The target was a CENP-V/GFA domain-containing protein from leotiomyceta, possibly a single domain of it.

Target sequence: MQVGGCSIESVTTTTGSCLCNACTYAYTGSPALKAICHCISCRKISGGSNTVNYAVPEGNFSVTGGSPKSFSKDHEYGMVLTVFFCPDCGSTLWKEATAEQLKGFKLVQAGTLTESEKLDDGVDAEFYTTTRVPWLVALSGVDKRAEF

Starting antibody Fv, with its heavy chain (HC) and light chain (LC) each numbered sequentially: VH: QVQLQQSDAELVKPGASVKISCKASGYTSNNFFDHWAKQKPEQGLEWIGYINPKNGKAKYNEKFKGKATLTADKSSSTAYMQLNSLTSEDSAVYFCKRENTEHWGQGTTLTVSS VL: DIQMTQSPASLSVSVGETVTITCRASENTYGFLAWYQQKQGKSPQLLVYAANQLADGVPSRFSGSGSGTQYSLKINSLQSEDFGSYYCQHALSPPFTFGGGTRLEIK

Computed backbone of the complex, before any changes:
Amino acid sequence: MQVGGCSIESVTTTTGSCLCNACTYAYTGSPALKAICHCISCRKISGGSNTVNYAVPEGNFSVTGGSPKSFSKDHEYGMVLTVFFCPDCGSTLWKEATAEQLKGFKLVQAGTLTESEKLDDGVDAEFYTTTRVPWLVALSGVDKRAEF
Amino acid sequence: QVQLQQSDAELVKPGASVKISCKASGYTSNNFFDHWAKQKPEQGLEWIGYINPKNGKAKYNEKFKGKATLTADKSSSTAYMQLNSLTSEDSAVYFCKRENTEHWGQGTTLTVSS
Amino acid sequence: DIQMTQSPASLSVSVGETVTITCRASENTYGFLAWYQQKQGKSPQLLVYAANQLADGVPSRFSGSGSGTQYSLKINSLQSEDFGSYYCQHALSPPFTFGGGTRLEIK
Repeated sequence: MQVGGCSIESVTTTTGSCLCNACTYAYTGSPALKAICHCISCRKISGGSNTVNYAVPEGNFSVTGGSPKSFSKDHEYGMVLTVFFCPDCGSTLWKEATAEQLKGFKLVQAGTLTESEKLDDGVDAEFYTTTRVPWLVALSGVDKRAEF
Repeated sequence: QVQLQQSDAELVKPGASVKISCKASGYTSNNFFDHWAKQKPEQGLEWIGYINPKNGKAKYNEKFKGKATLTADKSSSTAYMQLNSLTSEDSAVYFCKRENTEHWGQGTTLTVSS
Repeated sequence: DIQMTQSPASLSVSVGETVTITCRASENTYGFLAWYQQKQGKSPQLLVYAANQLADGVPSRFSGSGSGTQYSLKINSLQSEDFGSYYCQHALSPPFTFGGGTRLEIK
């Protein structure tokens, strides 16, 4: 029988990869923000209704394998969005944006996390809610913003 | 490095308008927004708004809607802020800042005096 | 709008002391927070972004911390060039409001 629990705080490492595993990344600690973005650019990036973004401080993030390729495009709301993806399989791994508020963050695409169950914890916020598809119900108990 | 040069200090009468300029030099990209802030003595800094120089679209702090109008000329890498219907409450130093730079413009002092 | 409450408003300290300046946000800003230094007669300069990331060229005696609604700037072993005014600014969503400022003076 274990005598008394001992809780040791540790820095966690989270890993992720593209579909073919050629490109991999890791980050330490927790994301500063977990957010769903409903903007039109995010629909095209995901090929779905939105993206799920984990804003990770750039100092905590590293590429651990492969050589992701990038593509930049003007965002419909006035920022430049750069996506980083696997050149072999096309999976988008993270994004960066020129908006001042996003300086210093990598917007990790949560669907590429190695431990898929990390998405079960939910998100903190929804952004660009004016373009949420009407058949998706707004999440209860999260921050909602029309723009970022 | 990008450097921001603002127009000279202005002394104007109440009710007038003024247009402050902010010219970027060095390597620069039209992909970064220009922000504007107001600083009155003893009252600190207030964010006025930003403008996207590529498409000319601006976002304003509600306090400054109707007071400030932001524009940009991408061919000259110059942003402008027009202040209308000036009162003594508009007397301040006004700064511009381009995103992803660590330096602000040097400031433009506006004095509104009757 | 998100209000930023900065304290103290002013502080008289000696070279070599350690100082902590705080900002409280009226809403969670999720670490989207910057700190600026402004020397008298000059424009502000970025010290910290993303709550805890030092801007290029900023000495390691400066550090930022905090999350949620509570943020701090710490200056270890003050140098004579560190006196001036300090401002926080949130960067979550417009308007990007500033704290009221902290004037750091030589005692």

Every structure and every statement about binding here comes from computation rather than experiment.

The first step, LC A50V in CDR-L2, was expected to reduce affinity relative to the starting design. Neither version settled into a reliable pose on the target, so no contact could explain the cost of replacing a methyl group with a branched side chain. The starting design remained the incumbent, the best so far.

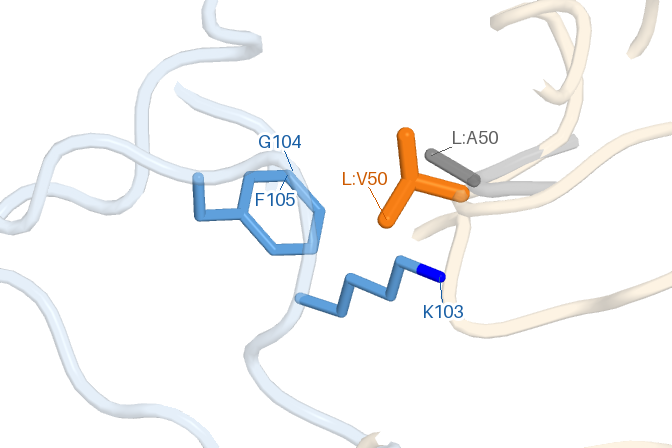
LC A50V near target K103, G104 and F105, with the old side chain in gray, the new one in orange and target residues in blue. Throughout, dashed lines are the polar contacts of just the one model drawn; the description keeps to bonds found in a majority of the models.

HC F32N, in CDR-H1, left predicted binding about the same. The swap traded an aromatic ring for a small polar amide, but the placement of the antibody was uncertain both before and after. The phenylalanine was retained.

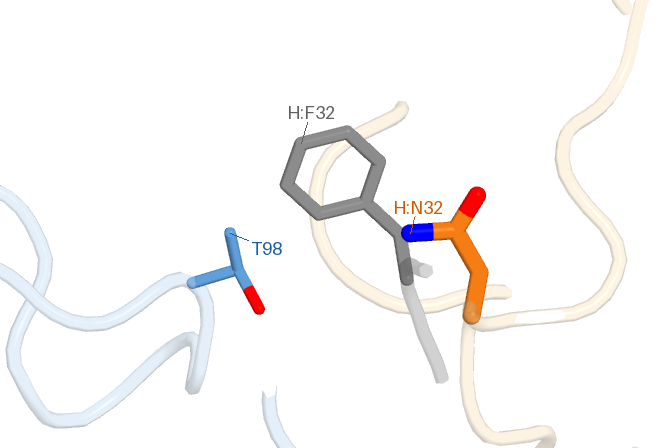
HC F32N with target T98.

At the neighboring position, HC F33K was computed to be favorable. A defined pose now emerged, in which the lysine lay against target G78 and hydrogen-bonded to the backbone of target Y77. Lysine can donate a hydrogen bond at the end of a flexible chain, which phenylalanine cannot, and this may have helped locate the antibody on the target loop. This design became the incumbent.

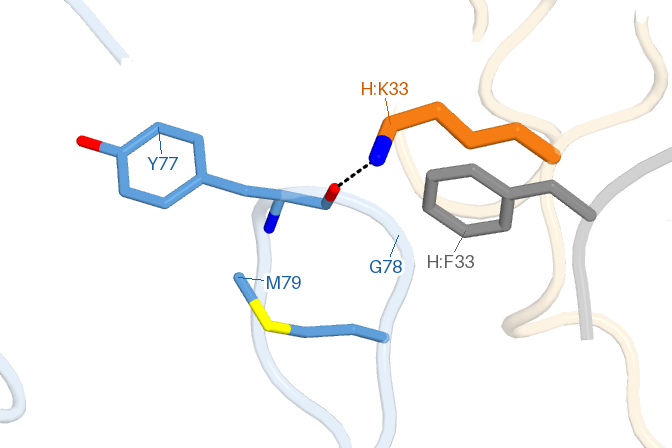
HC F33K with target Y77, G78 and M79.

With LC A50M, predicted binding was far weaker. In the incumbent, the CDR-L2 alanine rested against the ring of target F105; with methionine, the complex no longer had a reliable pose. Valine and methionine are both hydrophobic and both larger than alanine, and both had now fared worse, suggesting that this site had room only for a small side chain. Alanine stayed.

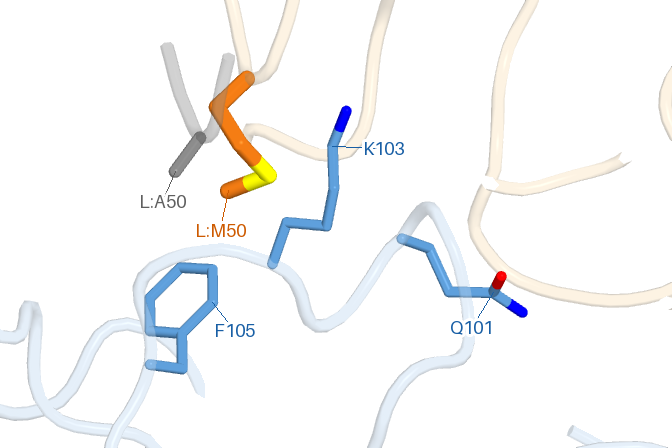
LC A50M with target Q101, K103 and F105.

The next step combined two CDR-L3 swaps, LC L92M + LC F96Y, and was about level with the incumbent by the score. LC L92 had only grazed target Q101, F127, R145 and F148, whereas methionine packed against F127 and R145. LC F96 had leaned on target Q101, while tyrosine instead hydrogen-bonded to the backbone of target F148. These new contacts brought no net gain, and neither swap was kept.

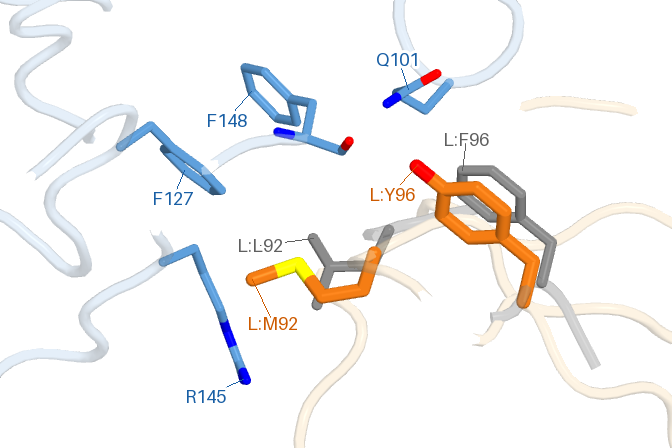
LC L92M + LC F96Y with target Q101, F127, R145 and F148.

HC F32Y was computed to be neutral. Both rings packed against target T98, and the added hydroxyl found no hydrogen-bonding partner on the target. The incumbent stood.

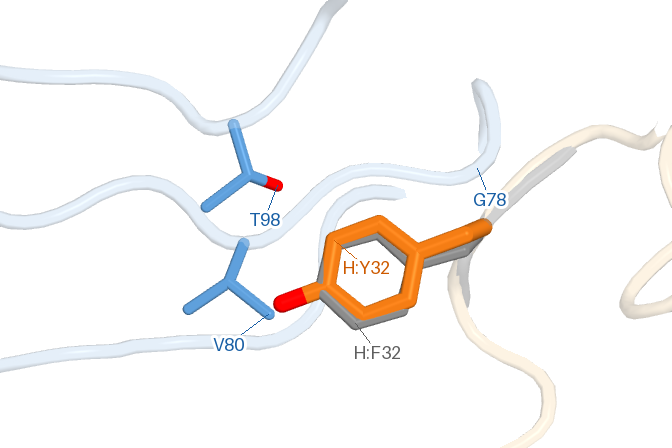
HC F32Y with target G78, V80 and T98.

HC N55P + LC L92V, in CDR-H2 and CDR-L3, was expected to reduce affinity sharply, and the pair was discarded. HC N55 had hydrogen-bonded to the backbone of target E76, and LC L92 had made only glancing contacts; afterward the whole pose was uncertain. Proline cannot donate a hydrogen bond and constrains a loop, while valine has less reach than leucine. Either swap, or both, could have caused the loss.

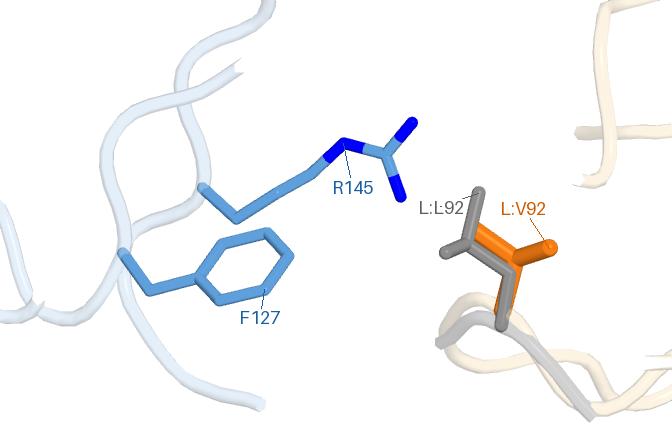
LC L92V with target F127 and R145.

LC Y30E, in CDR-L1, proved far inferior by the score. The tyrosine had packed against target L33 and D124 and hydrogen-bonded to target D143, but the glutamate variant had no dependable pose. Removing the ring and bringing a negative charge toward two aspartates probably both hurt. Tyrosine was retained.

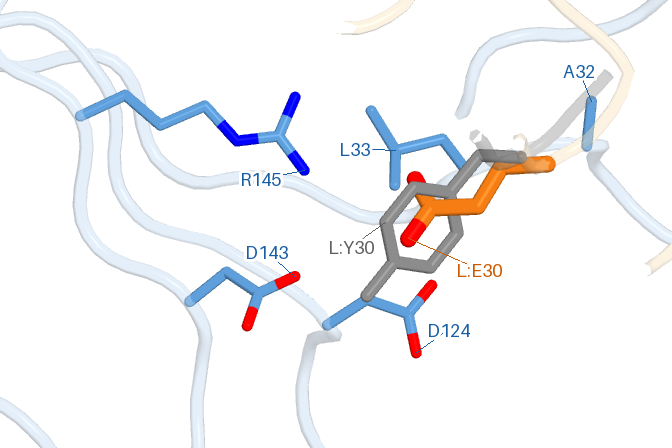
LC Y30E with target A32, L33, D124, D143 and R145.

Predicted binding was weaker for HC N55D + LC F96G. Neither new residue kept a steady contact, so the hydrogen bond to the target E76 backbone and the packing on target Q101 both disappeared. So did hydrogen bonds from HC N31 and HC E99 to the backbones of target M79 and E100, respectively. Aspartate lacks the amide donor of asparagine, and glycine leaves a gap where a ring had been, but their separate costs were unknown. Both were rejected.

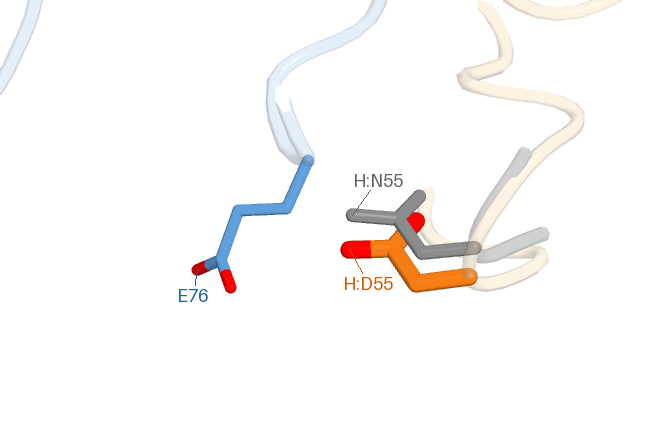
HC N55D with target E76.

LC L92I was expected to leave affinity essentially unchanged. Isoleucine packed against target F127, which leucine had only brushed, while HC E99 lost its hydrogen bond to the target E100 backbone. Rearranging the same aliphatic bulk seemed to offer little, and the incumbent held.

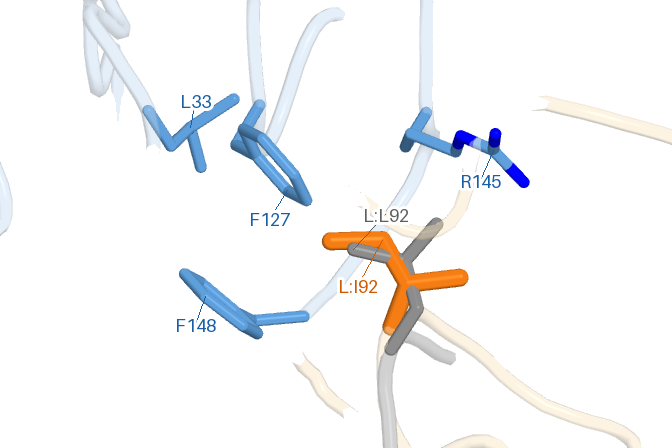
LC L92I with target L33, F127, R145 and F148.

LC L92Y was expected to enhance affinity. In place of leucine's loose contacts, the tyrosine ring packed against target L33 and F127, and its hydroxyl could reach target D143 for a hydrogen bond. LC Y30 gave up its own bond to D143, and the HC E99 bond to the target E100 backbone was also lost. A ring with a polar tip appeared to suit this mixed hydrophobic and acidic surface better than an aliphatic chain. The swap joined HC F33K in the new incumbent.

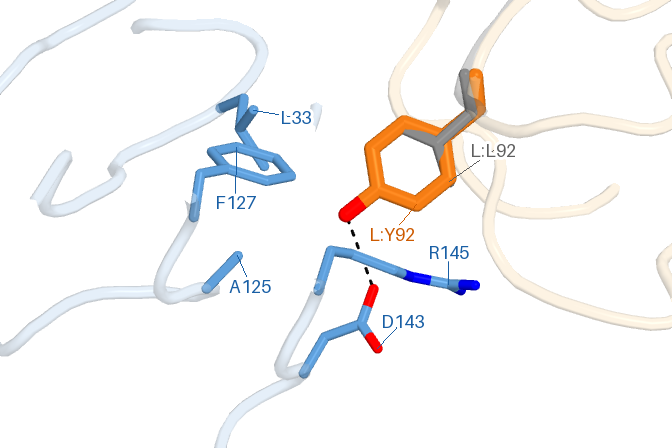
LC L92Y with target L33, A125, F127, D143 and R145.

HC N100G, in CDR-H3, made little difference to predicted binding. The asparagine had packed against target T98 and used its backbone to hydrogen-bond to target E100, whereas glycine made no lasting contact. The salt bridge from LC E27 to target R145 and the packing of LC Y92 on target F127 also vanished. The contacts did not explain why these losses were tolerated. The swap was not carried forward.

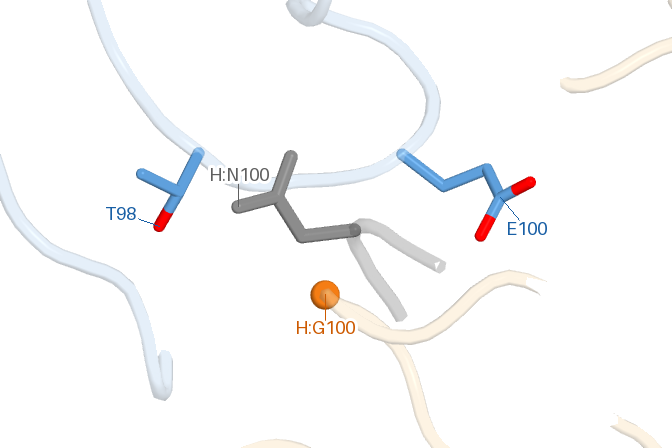
HC N100G with target T98 and E100.

HC N31Y, in CDR-H1, was computed to be unfavorable. Asparagine had both packed against and hydrogen-bonded to target D74, and tyrosine preserved only the packing. The short amide was probably better placed to meet the carboxylate than a hydroxyl at the far end of a ring. Asparagine stayed.

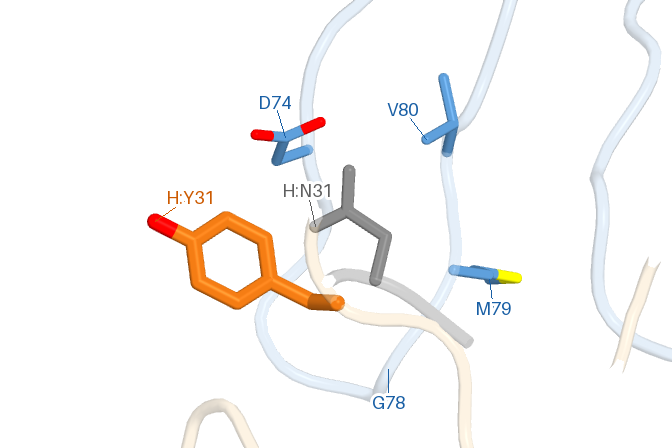
HC N31Y with target D74, G78, M79 and V80.

The CDR-H2 swap HC N52I was superior by the score and gave a new incumbent. Hydrogen bonds to the backbones of target E76 and Y77 gave way to packing against Y77 and G78. Nearby, HC N31 gained packing on target G78 and a hydrogen bond to the target M79 backbone. There were apparent costs: HC F32 left target T98, LC Y49 lost its contacts with target E58 and G104, and LC E27 came close to the like-charged target D143. Hydrophobic cover over Y77 and G78, with the closer fit of HC N31, plausibly outweighed them.

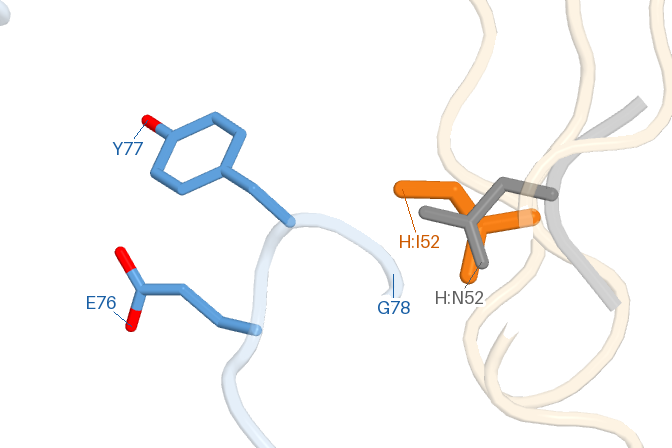
HC N52I with target E76, Y77 and G78.

HC K57N, also in CDR-H2, was computed to be neither favorable nor unfavorable. Lysine had only skimmed target E76 and Y77, and the shorter, uncharged asparagine made no steady contact, so there was apparently little to lose. Lysine remained.

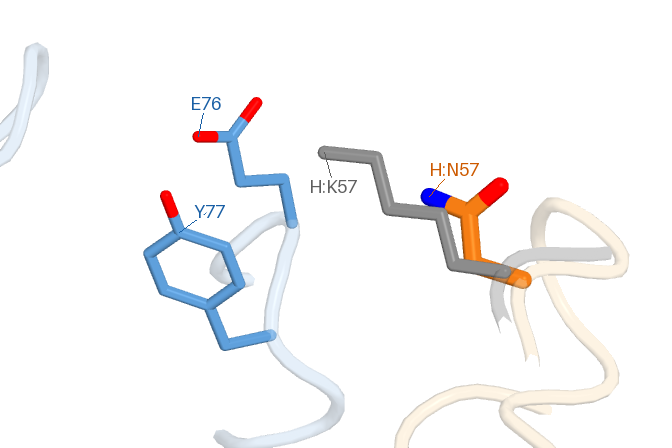
HC K57N with target E76 and Y77.

For HC F32H + LC A91V, predicted binding was stronger. In CDR-H1, histidine made only marginal contact with target G78, as phenylalanine had. In CDR-L3, valine kept both of alanine's interactions with target Q101, packing against it and hydrogen-bonding to it through the antibody backbone. Valine may have filled the space more snugly, but the contacts showed no clear cause, and neither swap could be credited alone. Both entered the incumbent.

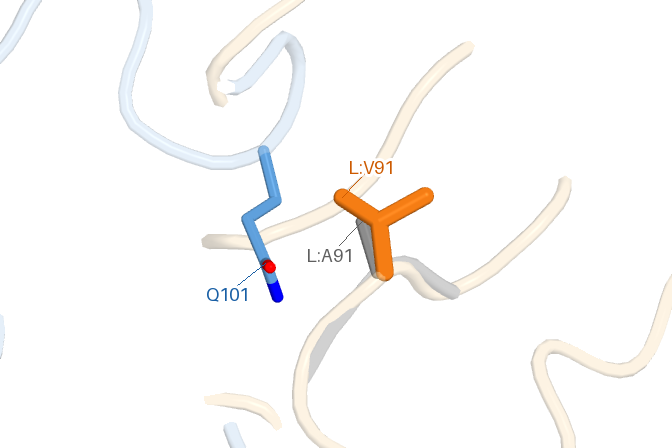
LC A91V with target Q101.

LC G31E + LC P94Y, in CDR-L1 and CDR-L3, was inferior by the score. Glycine had lightly touched target F105, while glutamate packed against target A32. Proline had packed against target E147, while tyrosine only brushed target Q101 and F148. Three hydrogen bonds were lost: HC N100 to target E100, LC V91 to target Q101, and LC S93 to target E147. HC K33 regained a bond to the target Y77 backbone and HC K59 formed a salt bridge with target E147, but HC E99 approached the like-charged target E100. Replacing glycine and proline may have disturbed the loop shapes, although the two effects could not be separated. Neither swap was kept.

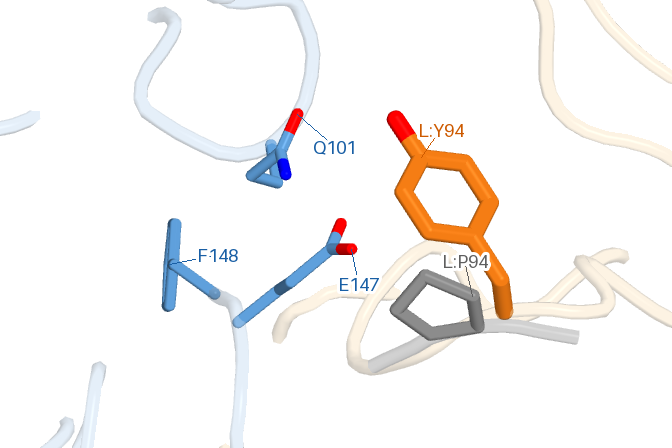
LC P94Y with target Q101, E147 and F148.

The best design overall therefore carried HC F32H + HC F33K + HC N52I + LC A91V + LC L92Y. It was far superior to the starting design by the score, and its interface was predicted with confidence.

Final sequence: VH: QVQLQQSDAELVKPGASVKISCKASGYTSNNHKDHWAKQKPEQGLEWIGYIIPKNGKAKYNEKFKGKATLTADKSSSTAYMQLNSLTSEDSAVYFCKRENTEHWGQGTTLTVSS VL: DIQMTQSPASLSVSVGETVTITCRASENTYGFLAWYQQKQGKSPQLLVYAANQLADGVPSRFSGSGSGTQYSLKINSLQSEDFGSYYCQHVYSPPFTFGGGTRLEIK

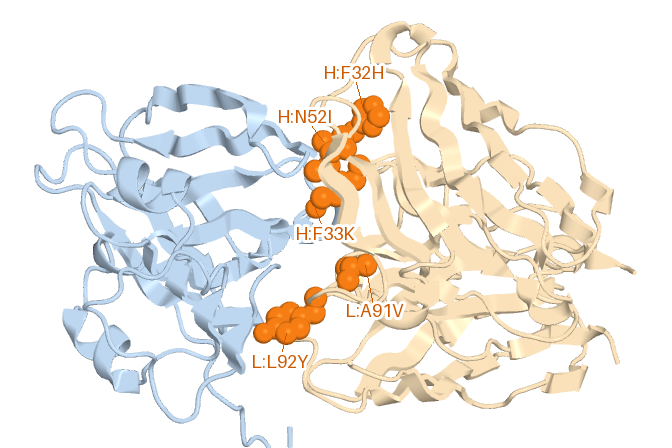
The whole final complex, with the target in pale blue, the antibody in pale orange and side chains that differ from the start as orange spheres.

Along target residues D74 to M79, the predictions favored a short hydrogen-bonding amide at HC 31 and hydrophobic packing from isoleucine at HC 52. HC N55 bonded to the target E76 backbone, and HC K54 and HC K57 formed salt bridges with target D74 and E76, although HC K57 had been replaceable earlier. Lysine at HC 33 was favored when it first brought a defined pose, even though its direct contacts did not persist in the final model.

On the surface formed by target L33, F105, F127 and F148, the predictions favored aromatic cover from LC Y30, LC F32 and LC Y92, with the last also bonding to target D143, and a small alanine at LC 50 against F105. Between these regions, HC K97, HC E99 and HC N100 engaged target E100, and LC V91 held target Q101. HC Y50, LC S93 and LC P94 met target E147.

The predictions argued against enlarging LC 50, placing an acid at LC 30, or exchanging the HC 31 amide for a bulky ring. Less certainly, because the evidence came from paired swaps, they also favored leaving HC N55, LC G31, LC P94 and the ring at LC 96 in place.